Designing a helical minibinder against Csm2

The site on Csm2 posed a problem of mixed chemistry: a helical surface with exposed aromatic rings and small alanines, bordered by both acidic and basic side chains. A binder had to cover the nonpolar part without burying a charge that had no partner. The target was this type III-A CRISPR-associated protein from Thermotogaceae, possibly just one domain of it.

Target sequence: MINLQEIKGLQKLSDWDVSKMIGFSENVAKGIISKRITITQIRRFHSHITKIWSRYSMNRSSYLKDSGRFKREILDEIIFVKAFLAYQTGRQEELKDLQDVLSEAIDKIKDHQDFEFFKKFYDSIIAYFKYYEQMPSEHYENLQKGGRGR

The starting binder was a 73-residue minibinder: QTAREKALEIIDEIMKNRGFSDSEREKLMKLFKKVFEEGEEGDDDDEFDEKLFLLFKYILNGGDVDEVIKLLQ

This is the structural model for those sequences.
């Protein structure tokens, strides 16, 4: 079980201590691996988050100057990702913890700073997932025989 | 409450905030419900995901609700 209270207790997502966020994202990624969630399942919503981020980044100056525009154009679409995630959990229960985490984080996005923090959090989860899924010994040239004794 | 009902509530709230009329929202909610039901019957959700996100973006960009219904038929 992921400790959602760490996110729920935040007033704004960007108030989260970065070191705690990174540690949390690692635990989320370990949960993804333990539940056998595939890269294909993650890719389905990953492309949408990436597209929203791209549009935000291309128009960042405008969104910084006009919070109403940010809320209408970026926040509405990231909230729609919440709807997609809620639906997907009903079909693929193994995604529940991941979708609860992302949904709680989205709920704490109040402004552009929070959205930028959300992207860092999301990217950290994906980075840890790729690390644990592929080449668990990617450092074995550096740490040959790390020792997995019983 | 089902995952579909929860998703539809989120979508309806977005439309309310964008100023869609009750009539427009009723038509759109029936359409979204149909798209979700089609996705539940299919094995491959890639087509469903594309259809769902295209519908949402078209509506948010001022698309004609009646034309959206035609496009998804």
């Amino acid at each position: 079980m992921i400790n959602l209270q760490e996110i729920k207790g935040l007033q704004k997502l960007s108030d989260w201590d970065v070191s705690k966020m990174i540690g949390f994202s690692e635990n989320v990624a370990k949960g993804i691996i333990s539940k056998r969630i595939t890269i294909t399942q993650i890719r389905r919503f990953h492309s949408h988050i990436t597209k929203i981020w791209s549009r935000y980044s291309m128009n960042r100056s405008s969104y910084l100057k006009d919070s109403g525009r940010f809320k209408r154009e970026i926040l509405d679409e990231i909230i729609f990702v919440k709807a997609f995630l809620a639906y997907q959990t009903g079909r693929q229960e193994e995604l529940k913890d991941l979708q609860d985490v992302l949904s709680e984080a989205i709920d704490k996005i109040k402004d552009h700073q929070d959205f930028e923090f959300f992207k860092k959090f999301y990217d950290s989860i994906i980075a840890y997932f790729k690390y644990y899924e592929q080449m668990p010994s990617e450092h074995y040239e550096n740490l040959q025989k790390g020792g997995r004794g019983r | 409450q089902t995952a579909r009902e929860k998703a539809l509530e989120i979508i309806d709230e977005i439309m309310k905030n964008r100023g869609f009329s009750d009539s427009e929202r009723e038509k759109l909610m029936k359409l979204f419900k149909k798209v979700f039901e089609e996705g539940e019957e299919g094995d491959d959700d890639d087509e469903f995901d594309e259809k769902l996100f295209l519908l949402f973006k078209y509506i948010l960009n001022g698309g004609d609700v009646d034309e959206v219904i035609k496009l998804l038929q």

All structures and outcomes here were model predictions, and experiments might show different effects on binding. A script chose the mutations, always in the binder. Each variant was built on and compared with the best design so far, called the working design.

The predicted affinity class for A7V was compromised. In helix 1, the binder's A7 had rested against the target's A83 and Y87. The variant could not be placed confidently on the target, so valine's contacts were unknown, but its branched side chain may have been too large for a gap that suited a methyl group. Alanine stayed.

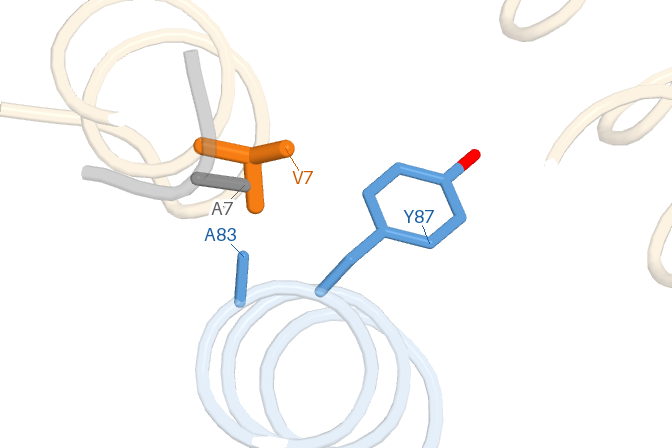
A7V near the target's A83 and Y87, with the old side chain gray, the new one orange and target residues blue. Each close-up shows one of several predicted models, with close polar atoms joined by dashes; the discussion ignores those that don't recur across predictions.

Checked in silico, F36W with E40K and D49Q looked like a downgrade and was dropped. The binder's F36 and E40, in helix 2, had both lain against the target's Y87 and hydrogen-bonded to it through their backbones. Its D49, in helix 3, had formed a salt bridge with the target's R44. No reliable complex emerged, and the added bulk, reversed charge and removed charge could not be judged separately.

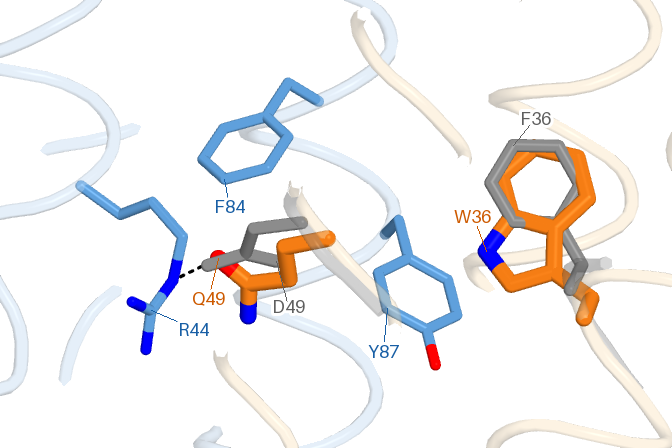
D49Q and F36W with the target's R44, F84 and Y87.

L52E with F53M was expected to weaken the complex greatly, and was rejected. Both binder positions, in helix 3, had contacted the target's F80, and F53 had also reached its H48, V81 and F84. The binding mode became uncertain. Forcing a carboxylate against aromatic rings was a plausible cost, though losing the phenylalanine could also have mattered.

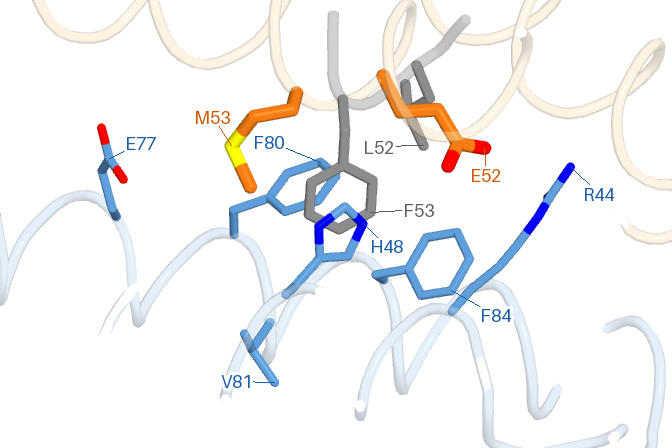
F53M and L52E with the target's H48, F80, V81 and F84.

In this model, R18N with F48L and V68L left the binder no better or worse at binding. At binder position 18 in helix 1, a salt bridge to the target's D76 gave way to hydrogen bonds with its K71 and D76. The binder's L48 kept contact with the target's Y87, while position 68 in helix 4 had no lasting contact either way. The binder's F36 lost its backbone bond to that tyrosine. None was kept.

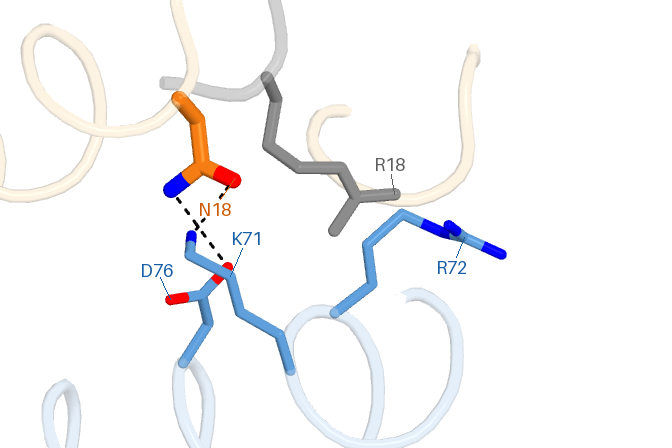
R18N with the target's K71, R72 and D76.

G39N was worth a look alone, and predicted binding hardly moved. The binder's glycine in helix 2 had bonded through its backbone to the target's R91, whereas asparagine hydrogen-bonded to the target's Y87, and the binder's E40 slipped off that ring. This looked like an even exchange, and the working design stood.

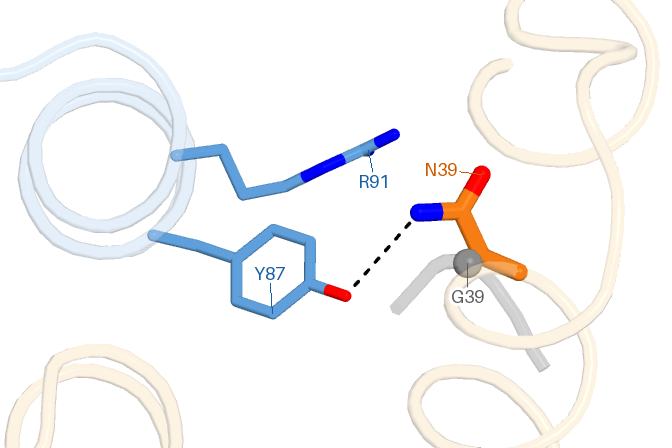
G39N with the target's Y87 and R91.

I judged F48L alone neutral for predicted binding. Leucine in binder helix 3 met the target's Y87 just as phenylalanine had, suggesting that this contact did not need a second aromatic ring. The binder's L60 gained contact with the target's E77, while its L52 left the target's F80. The mutation was not adopted here.

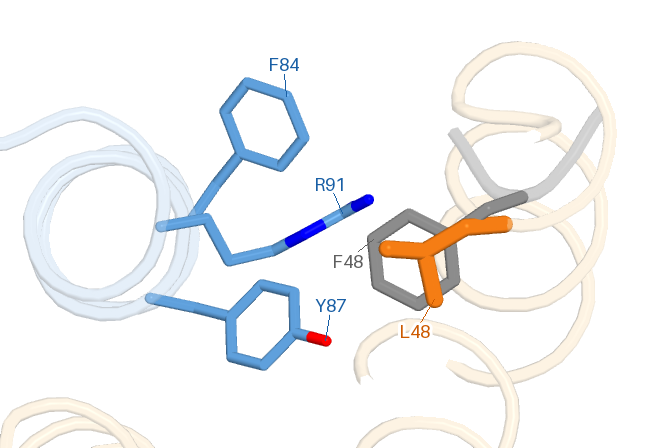
F48L with the target's F84, Y87 and R91.

For G39S with G42S and D49N, the computed affinity class was compromised. The binder's G39 had bonded to the target's R91, which the loop residue G42 only grazed, and the binder's D49 had paired with the target's R44. The model found no convincing placement. Replacing the glycines might have strained the backbone, and asparagine could not form a salt bridge, but neither cause was isolated. All were discarded.

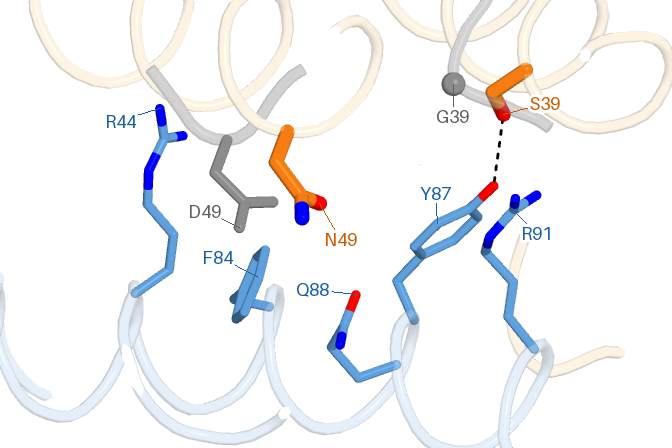
D49N and G39S with the target's R44, F84, Y87 and R91.

Checked in silico, F56K looked like an upgrade and entered the working design. Phenylalanine in binder helix 3 had offered only contact with the target's F80. Lysine kept that contact and added a salt bridge to the target's E77. It probably suited this boundary because its hydrocarbon stem could lie on the ring while its charged tip reached the acid. The gain came even though the binder's L52 and F53 lost contact with the target's F80.

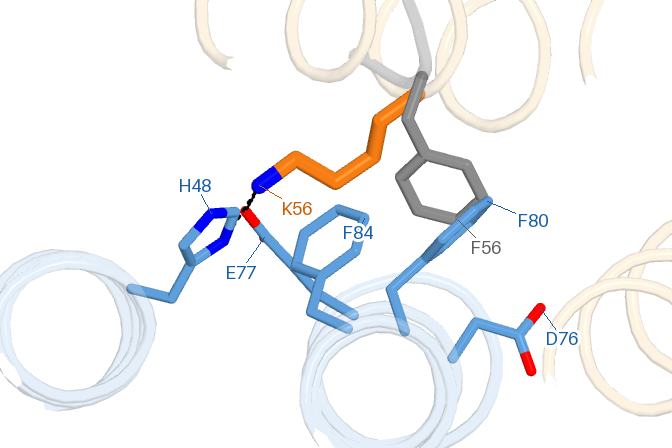
F56K with the target's E77 and F80.

K6E with F48L was expected to strengthen the complex, and both were carried forward. In helix 1, the binder's E6 still lay against the target's A86 and added a hydrogen bond to its Q99. The binder's L48 kept the target's Y87 but gave up its R44. Since F48L had been neutral earlier, K6E was the likelier contributor, although it was never tested alone.

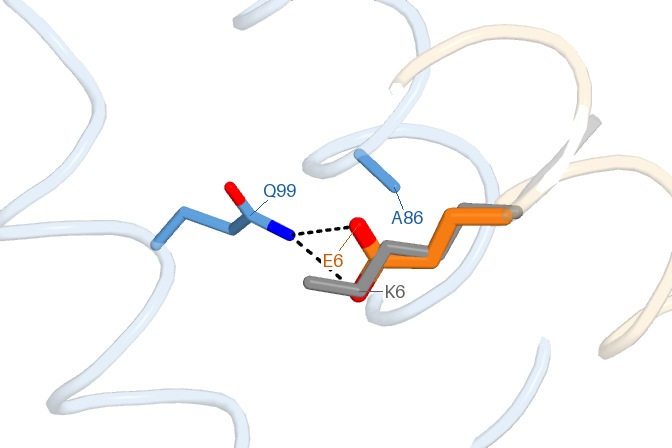
K6E with the target's A86 and Q99.

In this model, R18N with L52F and L60I left the binder worse at binding. Binder position 18 traded its salt bridge with the target's D76 for a hydrogen bond and lost its bond to the backbone of the target's R72. The binder's F52 spread across the target's F80, A83 and F84, and its I60 kept leucine's partners. Meanwhile the binder's F36 and E40 lost their backbone bonds to the target's Y87. The polar losses may have outweighed the extra packing, and the set was dropped.

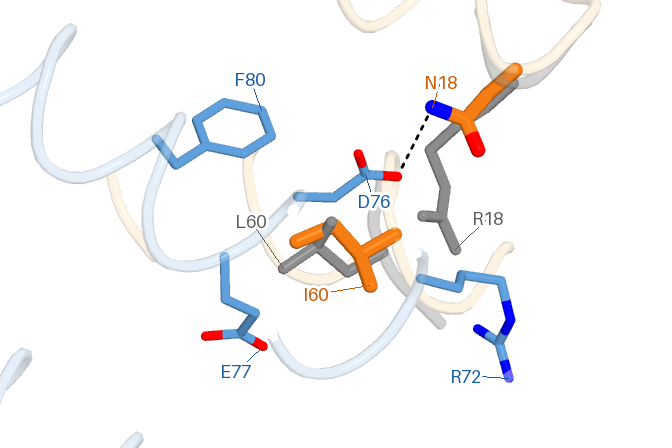
L60I and R18N with the target's R72, D76, E77 and F80.

A3G with M29L and G39N was worth a look too: predicted binding improved, and all were kept. Binder position 3 only brushed the target before and after, and position 29 in helix 2 made no sustained contact. The binder's N39 now hydrogen-bonded to both Y87 and R91 of the target, although its E40 lost a backbone bond to that tyrosine. The amide was the most visible gain, but G39N alone had been neutral, so the other mutations or the changed background may have mattered.

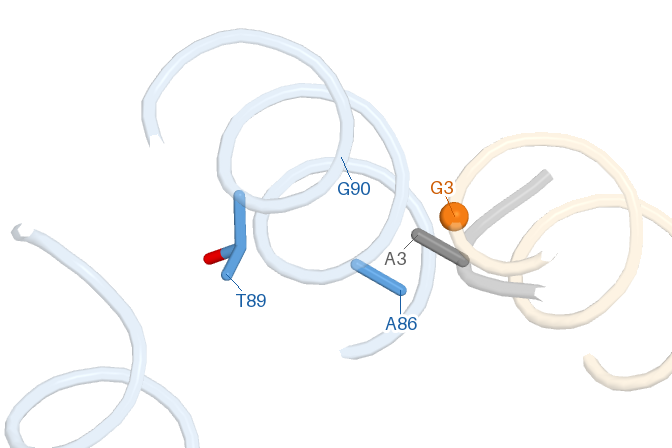
A3G with the target's A86, T89 and G90.

I judged I14Y with D43G and L52F a winner for predicted binding, and it became the working design. In helix 1, the binder's Y14 retained isoleucine's contacts with the target's I79 and F80 and added a hydrogen bond to its D76, a natural fit for a ring tipped with a hydroxyl. The binder's F52 reached the target's H48, F80, A83 and F84, where leucine had met only F84. Loop position 43 stayed clear of the target. L52F had also appeared in a losing set, so its own share remained uncertain.

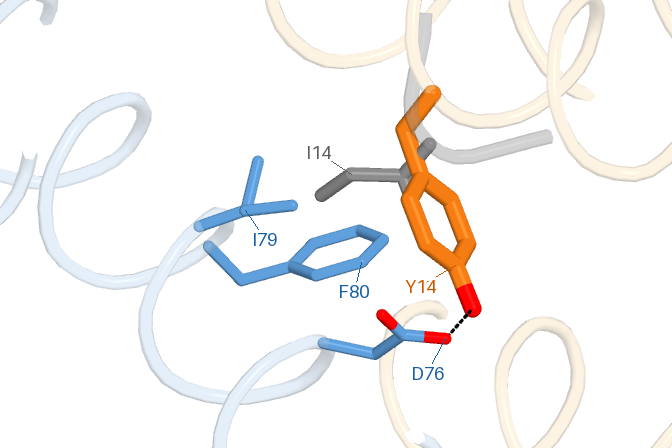
I14Y with the target's D76, I79 and F80.

The predicted affinity class for F32L was unaltered. The binder's F32, in helix 2, had only skimmed the target's F80, and leucine made no persistent contact. There was apparently little to lose at the interface, and phenylalanine remained.

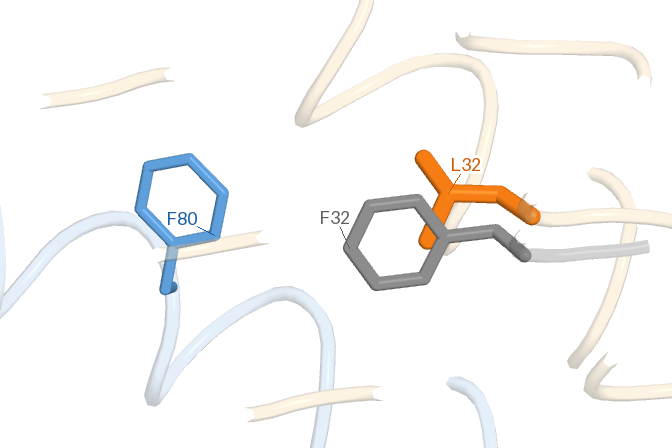
F32L with the target's F80.

Checked in silico, I11A with D45S and F53L looked like a downgrade and was set aside. Shrinking the binder's I11 removed most of its contact with the target's F80 and A83. Serine at binder position 45 lost the salt bridge to the target's R44, and binder helix 2 lost some of its hold on the target's Y87. New contacts, including the binder's L53 with the target's H48, evidently did not compensate.

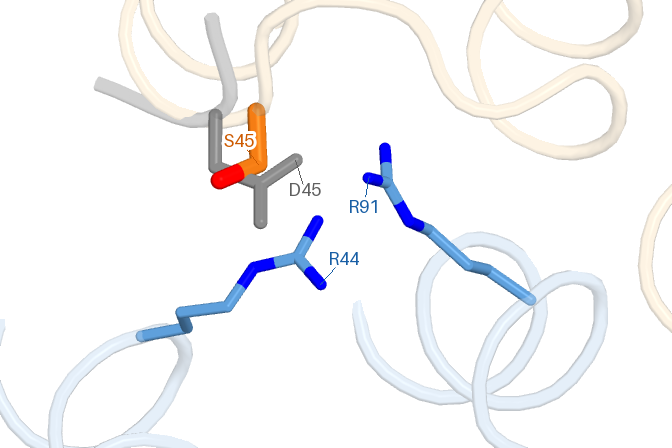
D45S with the target's R44 and R91.

D49Q alone was expected to leave the complex about as stable, and was not kept. The binder's glutamine replaced the salt bridge to the target's R44 with packing and a hydrogen bond to that residue's backbone, while the binder's D45 picked up a salt bridge to the target's R91. In this background, a neutral polar group could apparently stand in for the acid.

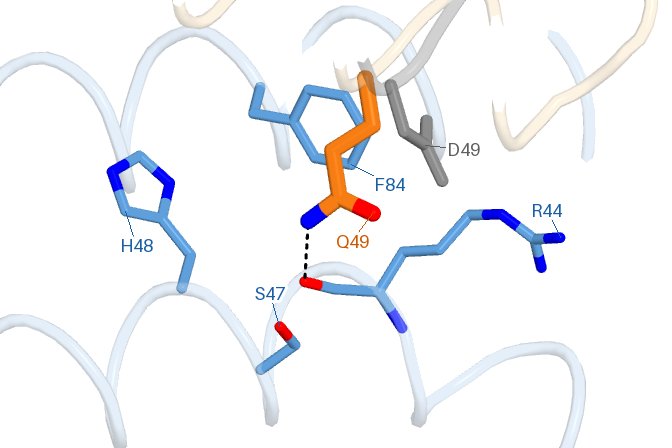
D49Q with the target's R44, S47, H48 and F84.

In this model, N39I left the binder far worse at binding. Isoleucine still touched the target's Y87 but lost asparagine's hydrogen bonds to Y87 and R91, and the binder's L48 also came off the tyrosine. Because glycine had been tolerated here, the missing amide was probably only part of the cost. A branched, nonpolar group may itself have fitted this polar spot badly. Asparagine stayed.

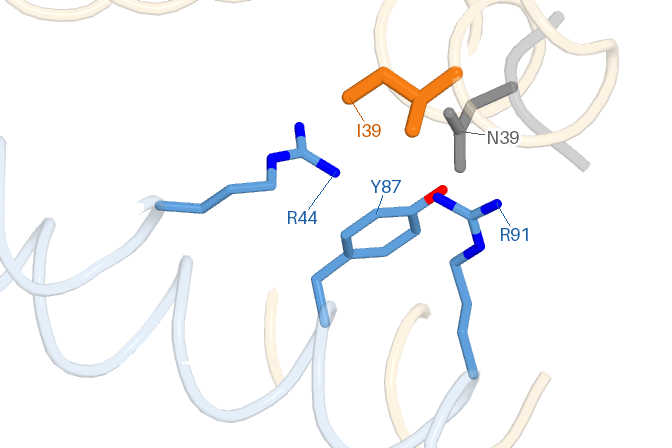
N39I with the target's R44, Y87 and R91.

G3I with F52L and K56R was worth a look as well: predicted binding fell sharply, and it was rejected. The binder's I3 gained contact with the target's Y87 and G90, but its L52 largely withdrew from the aromatic patch. Its R56 stayed on the target's F80 yet lost the salt bridge to E77, so keeping the charge had not preserved the pairing. Either loss, or crowding at position 3, could have contributed.

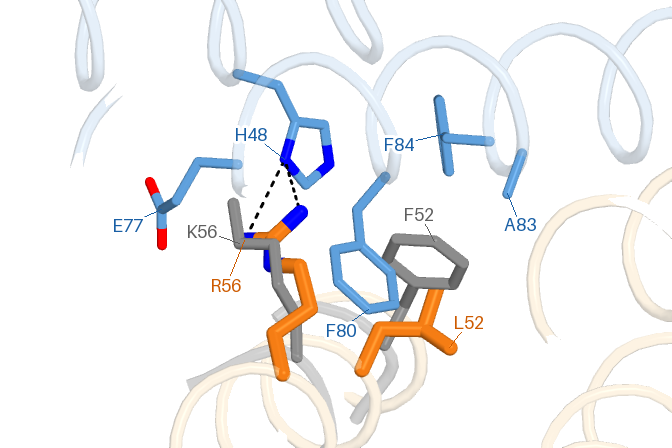
K56R and F52L with the target's H48, E77, F80, A83 and F84.

I judged D49E with L60I and N61Y a winner for predicted binding, and all were kept. The binder's longer E49 maintained the salt bridge to the target's R44 and added a hydrogen bond to its H48. The binder's I60 added the target's R72 to its contacts with D76, E77 and F80. Where the binder's N61 had made no regular contact, tyrosine lay against the target's E77 and hydrogen-bonded to it and to the backbone of R72. Helix 3 thus seemed to gain reach, though no mutation could take sole credit.

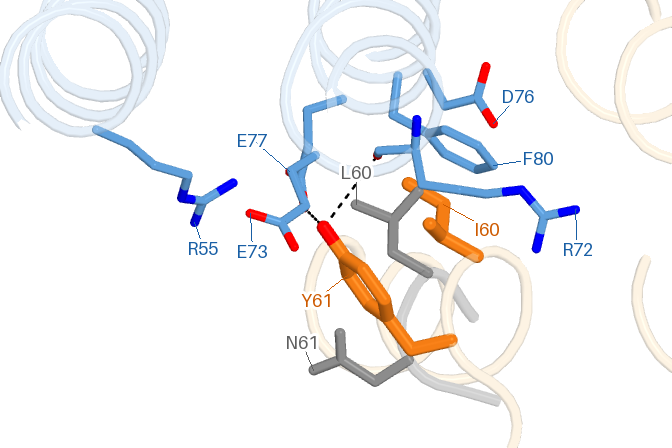
L60I and N61Y with the target's R72, D76, E77 and F80.

That variant was the best overall, with a confidently modelled interface and far better predicted binding than the start.

Final sequence: QTGREEALEIIDEYMKNRGFSDSEREKLLKLFKKVFEENEEGGDDDELEEKFFLLKKYIIYGGDVDEVIKLLQ

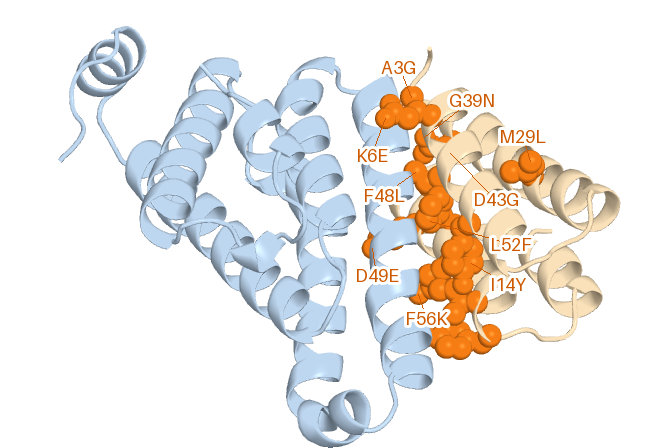
The whole final complex, with the target pale blue, the binder pale orange and side chains that differ from the start as orange spheres.

The predictions favored nonpolar cover over the target's F80, A83, F84 and Y87. The binder supplied it with a small alanine at 7, isoleucines at 10, 11 and 60, leucine or phenylalanine at 48, and phenylalanines at 36, 52 and 53. Around that patch they favored side chains that could both pack and make a polar bond. Lysine at binder position 56, facing the target's E77, had the clearest support. Tyrosines at 14 and 61 toward the target's D76 and E77, asparagine at 39 toward its Y87 and R91, and glutamate at 6 toward its K96 and Q99 all arrived in improved combinations. Binder acids at 45, 46 and 49 met the target's R44 and R91, although glutamine had been tolerated at 49.

The clearest things to avoid in the binder were valine at 7 and isoleucine at 39. On the weaker evidence of combined mutations, the predictions also disfavored a charge at 52, smaller side chains at 11 or 52, and arginine in place of lysine at 56.